Designing a minibinder against a halobacterial site-specific integrase

The target is a site-specific integrase from Halobacteria, possibly just one domain of it.

Target sequence: MSLEPIDAESALELYLADKENELSEASLKGHKYRLGHFVRWCDEQEIENLNTLTGRQLHRYRLWRREDGDLNKVSEKTQMDTLRVFIRWLESIDGVEQDLSQKVLSPSITPDETSET

Starting binder sequence: PPPGMTPAQARRLEELIAEIRNAHRAGDKRRQAFYERILKEHLQEALRKLGVSKDNIKEYYYMYLEEALQ

Predicted complex (target, then binder):
């Protein structure tokens, strides 16, 4: 399957426009905030074309983002779940290889872990 | 409510969520924006002193905003 070149910033803009009628205003703001970190990371890693994005790079992003934001597990899960949705959307427009979203992993949350300080 | 909030802080949080919801349902965008700002400030004030990171505070903000505007 041929992939269509696209950079992270352009992809995010298209994603938000596509989701405008599916997500509430609050959800769109949250997705923009969370995915903005991914766009920033792509810039720092000099990833200019998402076609080459790999599961290994997405795992590196997870670790980087956790340290970058000093994220607790709830925040990390929410941000990685949002990233998975974005990557799946990218699959639908041939921006990344198929099934890449299955390689976006999130930490597991138990009720006790939501009580962090 | 986020871990570590006092009962008073949690009650104020619930009041702010209700004010945002009421403003949204009334179409009162000025009042909605006002209380959204107050919600963000309340979370920052309550949680920063507990050592909660800026990014975690922002995640709480979007979570409660989403709850209010359902």
């Amino acid at each position: 399957m041929s992939l269509e070149p696209i950079d992270a910033e352009s992809a995010l803009e298209l994603y938000l426009a596509d989701k405008e009628n599916e997500l509430s205003e609050a959800s769109l703001k949250g997705h923009k905030y969370r995915l903005g970190h991914f766009v920033r990371w792509c810039d720092e890693q000099e990833i200019e074309n998402l076609n080459t994005l790999t599961g290994r790079q997405l795992h590196r992003y997870r670790l980087w983002r956790r340290e970058d934001g000093d994220l607790n597990k709830v925040s990390e899960k929410t941000q990685m779940d949002t990233l998975r949705v974005f990557i799946r959307w990218l699959e639908s427009i041939d921006g990344v290889e198929q099934d890449l979203s299955q390689k976006v992993l999130s930490p597991s949350i138990t009720p006790d872990e939501t009580s962090e300080t | 409510p986020p871990p570590g909030m006092t009962p008073a802080q949690a009650r104020r949080l619930e009041e702010l969520i209700a004010e945002i919801r009421n403003a949204h349902r009334a179409g009162d965008k000025r009042r909605q924006a006002f209380y959204e700002r107050i919600l963000k400030e309340h979370l920052q004030e309550a949680l920063r002193k507990l050592g909660v990171s800026k990014d975690n505070i922002k995640e709480y903000y979007y979570m409660y905003l989403e709850e209010a505007l359902q």

Every structure and outcome here is computed, and none rests on a binding measurement.

1. E59D+Y62R comes out far behind the starting design in the prediction. In the parent, both positions lie on the binder's third helix. Glu59 forms a salt bridge with target Arg34, hydrogen-bonds to Gln79 and rests against Ser75 and Thr78, while binder Tyr62 covers target Lys29, Gly30 and Tyr33. The candidate has no reliable docked structure. Aspartate may be too short to reach the same partners, and arginine brings positive charge to an already basic patch, but the two effects cannot be separated.

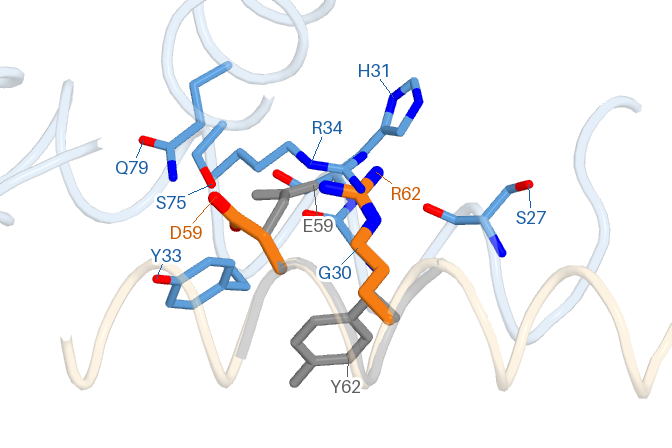
E59D+Y62R laid onto the parent's pose near target Gly30, Tyr33, Arg34 and Gln79, with old side chains gray, new ones orange and target residues blue. Each close-up shows one of several predicted models, with close polar atoms joined by dashes; the text counts only contacts that most of the models share.

2. With Y60L+M63Q, computed binding goes up. Neither of these third-helix positions touches the target consistently before or after the change, so the contacts do not explain the gain. An indirect effect on how the helix sits is possible. The candidate becomes the parent, carrying both changes forward.

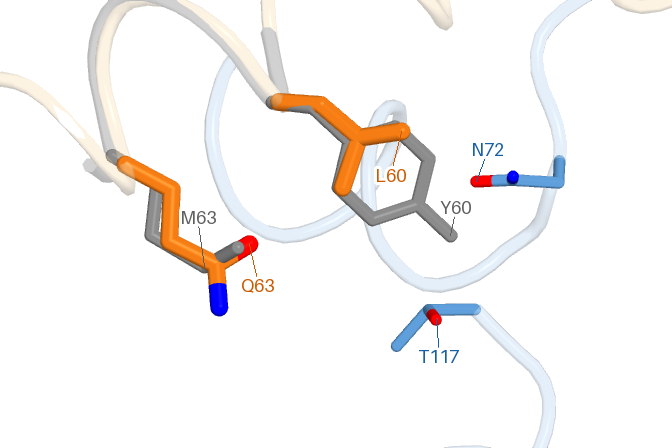
Y60L+M63Q, shown with target Asn72 and Thr117.

3. E59Y+L65R is predicted to destabilize the complex severely, and the binder finds no dependable placement. Tyrosine replaces the carboxylate that paired with target Arg34 with a bulky, neutral ring. Binder Leu65, which lay against target Ala26 and Lys29, becomes a positive residue that the lysine could repel. Either change might account for the loss.

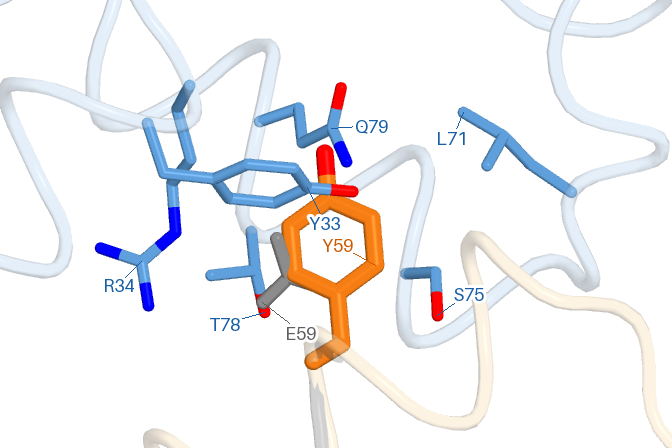
E59Y laid onto the parent's pose among target Arg34, Ser75, Thr78 and Gln79.

4. K58V leaves computed binding about where it was, and the parent stays. Binder Lys58 leans on the ring of target Tyr33, and valine does the same. This contact appears to need neither the length nor the charge of lysine.

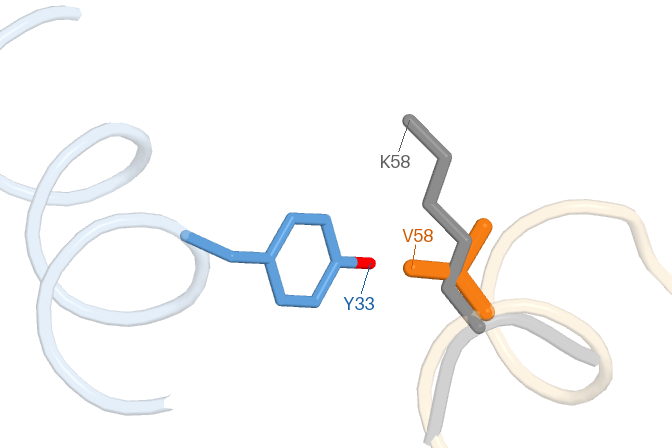
K58V beside target Tyr33.

5. P2E makes no real difference to the prediction and is not kept. Pro2, in the binder's N-terminal loop, only grazes Thr117 at the end of the target chain, and glutamate has no lasting contact. So marginal a touch probably contributes little.

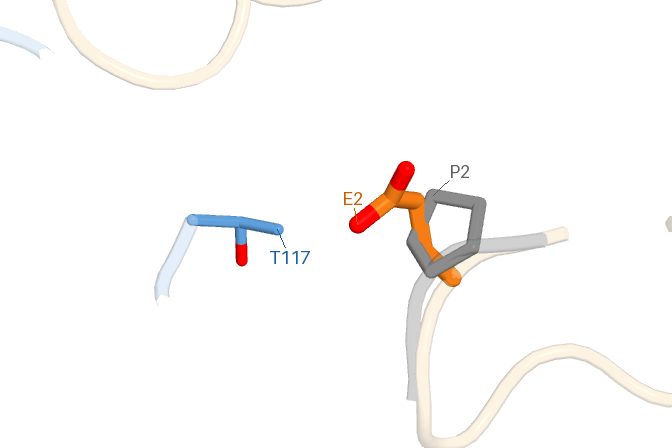
P2E with target Thr117.

6. S53T+L69Y comes out level with the parent in the prediction. Binder Ser53, in the loop before the third helix, hydrogen-bonds to the backbone of target Gly69 and Asp70, whereas threonine just brushes them. At the far end of the helix, Tyr69 extends leucine's contact with target Ala26 to Glu25. That target glutamate also gains a salt bridge from binder Lys29 and is no longer close to the like charge of binder Glu36. Gains and losses may cancel, or all may be small. Neither change is kept.

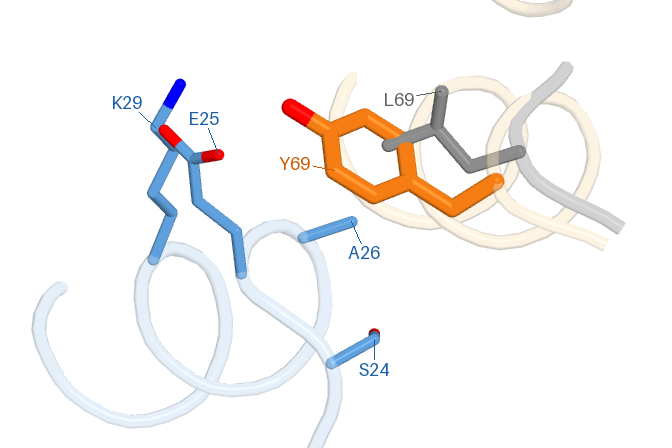
L69Y next to target Ser24, Glu25, Ala26 and Lys29.

7. L69Q is predicted to stabilize the complex and joins the parent. Glutamine keeps leucine's contact with target Ala26 and adds hydrogen bonds to the backbone of Glu25 and Ala26. These residues begin a target helix, where backbone groups often lack partners, so an amide plausibly suits the spot better than a hydrocarbon. Elsewhere, binder Glu66 gains a salt bridge with target Arg34, and the like-charge approach of binder Glu36 to target Glu25 disappears. These shifts may also help.

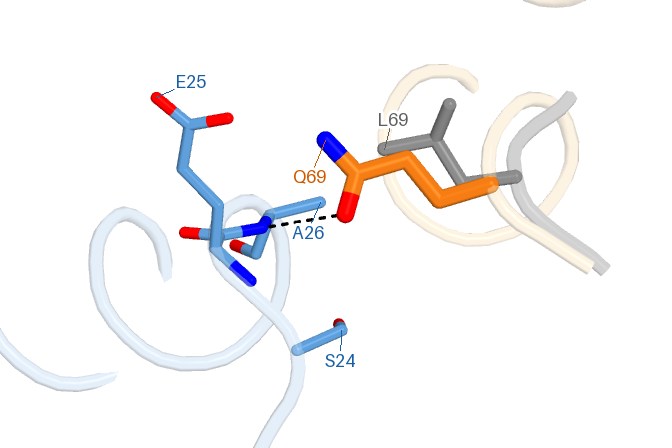
L69Q with target Ser24, Glu25 and Ala26.

8. For S53T+K58Q, computed binding is essentially unchanged, so the parent stands. Binder Thr53 still rests on target Asp70 but lacks serine's hydrogen bonds to the target backbone, and binder Gln58 sits against target Tyr33 as lysine did. With a second threonine candidate holding level, the serine's hydrogen bonds look dispensable.

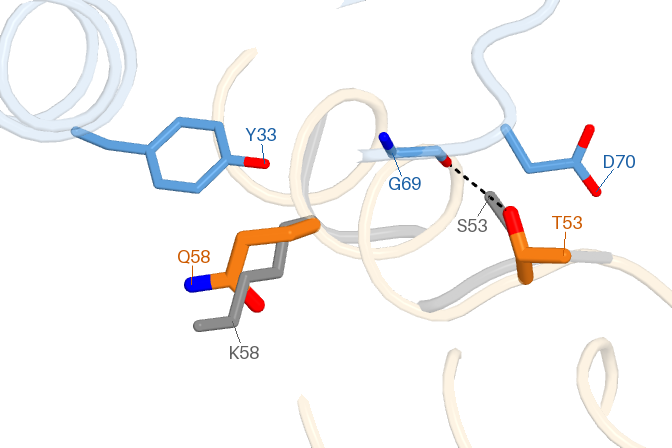
S53T+K58Q with target Tyr33, Gly69 and Asp70.

9. Q32S+E59R sends computed binding sharply down and yields no trustworthy model of the complex. In the parent, Gln32 on the binder's second helix hydrogen-bonds to target Glu25, which the shorter serine may not reach. Arginine at binder position 59 reverses the charge facing target Arg34. That reversal is the likelier cause, since other candidates lacking Glu59 fare similarly, though it is not tested alone.

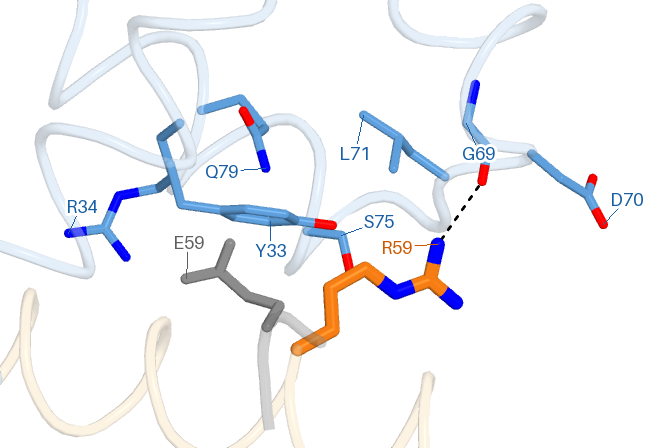
E59R among target Tyr33, Arg34, Ser75 and Gln79.

10. P3Y+S53Y falls far behind the parent in the prediction. Binder Pro3 lay against target Glu116, and its replacement hydrogen-bonds to target Asn72 instead. Binder Tyr53 stays in touch with target Asp70 but loses the backbone hydrogen bonds. Threonine lost those at no evident cost, so they are a poor explanation. The ring may be too large for this spot on the target loop, or the repositioned N-terminus may be responsible.

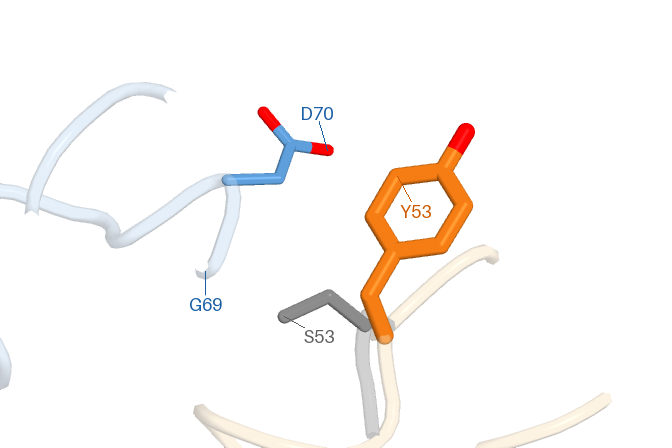
S53Y beside target Gly69 and Asp70.

11. D55F is predicted to destabilize the complex strongly. Asp55, at the start of the binder's third helix, forms a salt bridge with target Arg65, lies against Gly69 and Leu71, and hydrogen-bonds through its backbone to Tyr33. It also sits near the like charge of target Asp68. Phenylalanine touches only target His37 and Gly69, and binder Ser53 loses its hydrogen bond to target Asp70. The salt bridge and close fit seem to be worth much more than relief from the neighboring acid.

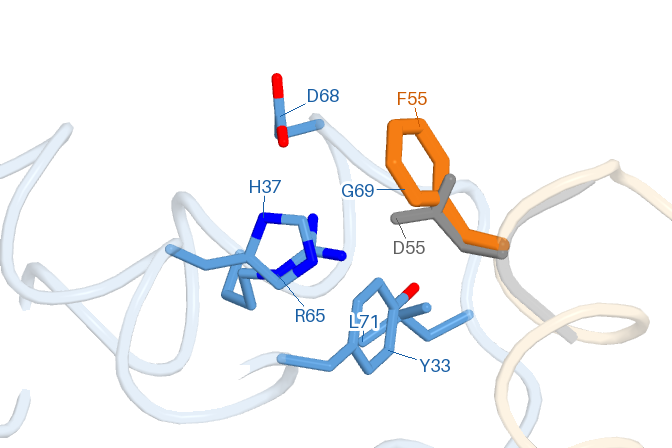
D55F surrounded by target Tyr33, His37, Arg65, Asp68, Gly69 and Leu71.

12. Under E59K+Y62S, computed binding goes down steeply, and no convincing binding mode emerges. Lysine puts a positive charge where the binder paired with target Arg34, and serine gives up the ring that covered target Lys29, Gly30 and Tyr33. The result fits a need for glutamate at position 59, although losing Tyr62 could be damaging in itself.

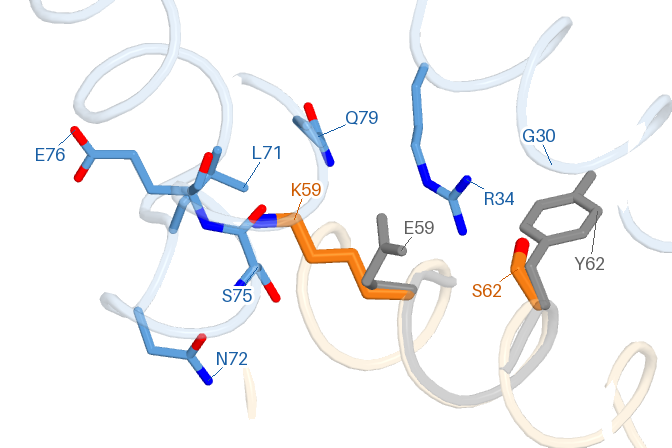
E59K+Y62S laid onto the parent's pose near target Gly30, Arg34, Ser75 and Gln79.

13. D55Q also comes out far behind in the prediction. The binder's glutamine hydrogen-bonds to target Tyr33, His37 and Arg65 and still touches Gly69, but the salt bridge and the contact with target Leu71 are gone. New hydrogen bonds do not make up the difference. Both replacements at this position are neutral and larger than aspartate, which suggests that its charge, its compactness or both matter.

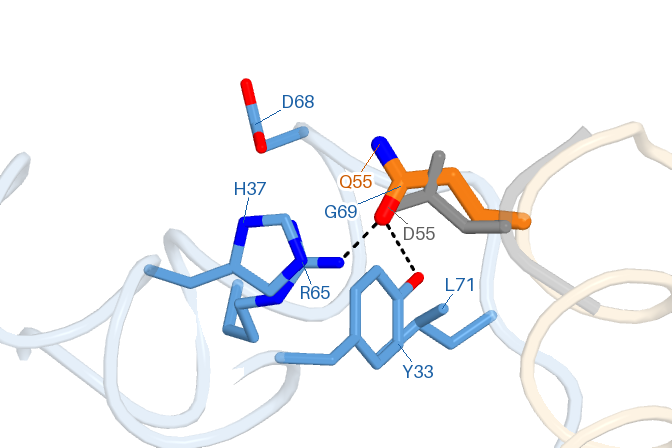
D55Q with target Tyr33, His37, Arg65, Gly69 and Leu71.

14. P3E has no clear effect on computed binding and is not carried forward. The binder gives up proline's contact with target Glu116, and the glutamate finds no regular partner, while binder Gln69 picks up a hydrogen bond to target Ser24. As at position 2, contact with the target's tail appears to count for little.

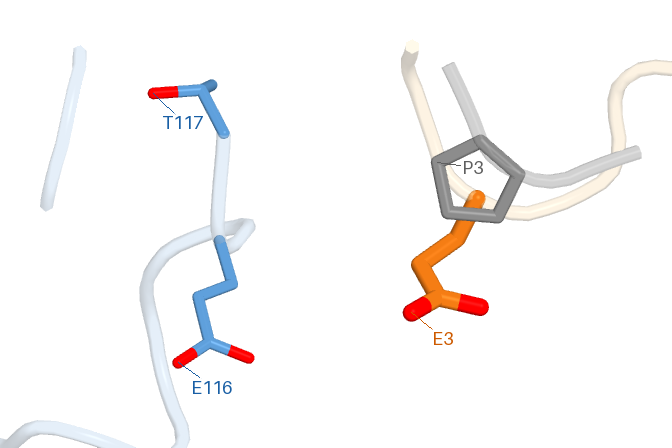
P3E with target Glu116 and Thr117.

15. K58A+E66V comes out ahead in the prediction and becomes the parent. Even alanine at binder position 58 reaches target Tyr33. Binder Val66 keeps the contact with target Ala26 but gives up glutamate's contact with Ser27 and its salt bridge with Arg34. Binder Glu59 now also packs against target Gln79, while binder Gln69 loses its hydrogen bond to the target Glu25 backbone. A nonpolar neighbor for Ala26, or closer seating of the helix, might outweigh these losses, but neither change can be credited alone.

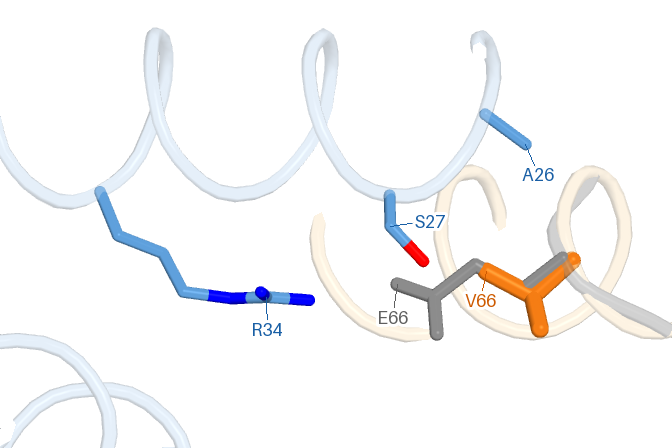
E66V with target Ala26, Ser27 and Arg34.

16. With A58N, computed binding holds steady, and the parent keeps its alanine. Asparagine maintains the contact with target Tyr33 and adds a hydrogen bond to it. That bond may do little more than replace one to water.

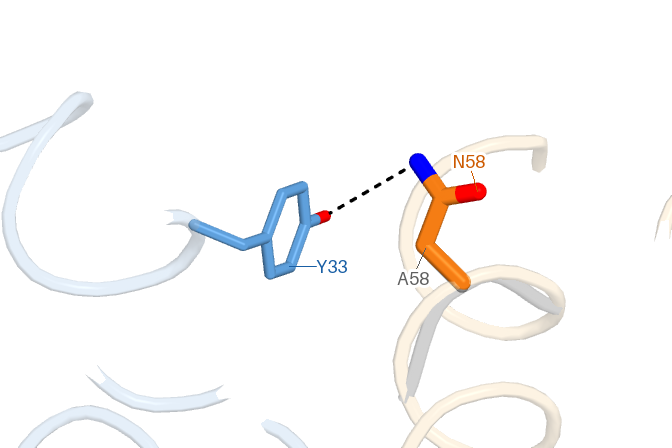
A58N beside target Tyr33.

The best design is candidate 15, which carries K58A+Y60L+M63Q+E66V+L69Q. It comes out far ahead of the starting design in the prediction, and its interface is modelled with confidence.

Final binder sequence: PPPGMTPAQARRLEELIAEIRNAHRAGDKRRQAFYERILKEHLQEALRKLGVSKDNIAELYYQYLVEAQQ

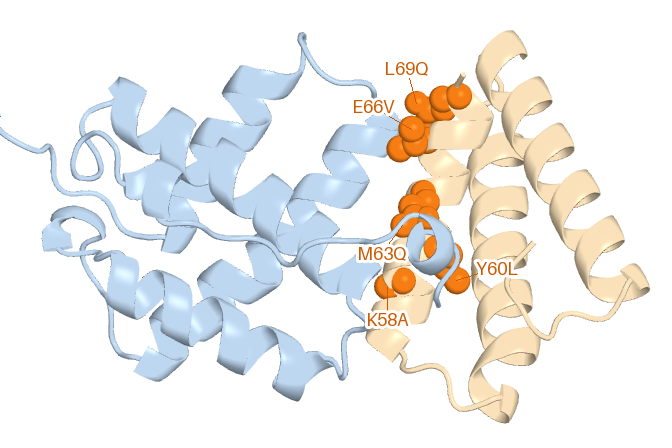
The whole final complex, with the target pale blue, the binder pale orange and side chains that differ from the start as orange spheres.

For this target, the predictions favor a binder helix that presents acidic side chains to two target arginines. Binder Asp55 pairs with Arg65, and this is the best-supported requirement, because larger neutral replacements are very costly even as single changes. Binder Glu59 pairs with target Arg34 and hydrogen-bonds to Gln79. Every candidate that replaces it fares much worse, even with aspartate, though always alongside a second change. Binder Tyr62, whose ring covers target Lys29, Gly30 and Tyr33, is worth keeping with the same caveat. Binder Asn56 hydrogen-bonds to target Ser75 and the backbone of Asp70 and Asn72, but is never varied.

Around target Ala26, the predictions favor glutamine at binder position 69, where it can bond to the backbone, and accept valine at 66. The binder's Leu60 and Gln63 are favored as a pair for unclear reasons, with Leu60 touching target Thr117 in the final model. Binder position 58 tolerates varied side chains, and positions 2 and 3 each accept glutamate. Position 53 is safest as serine or threonine. The changes to avoid are removing either key acid and, less certainly, placing positive charge opposite target Lys29 and Arg34 or a bulky ring against the target's Gly69–Asp70 loop.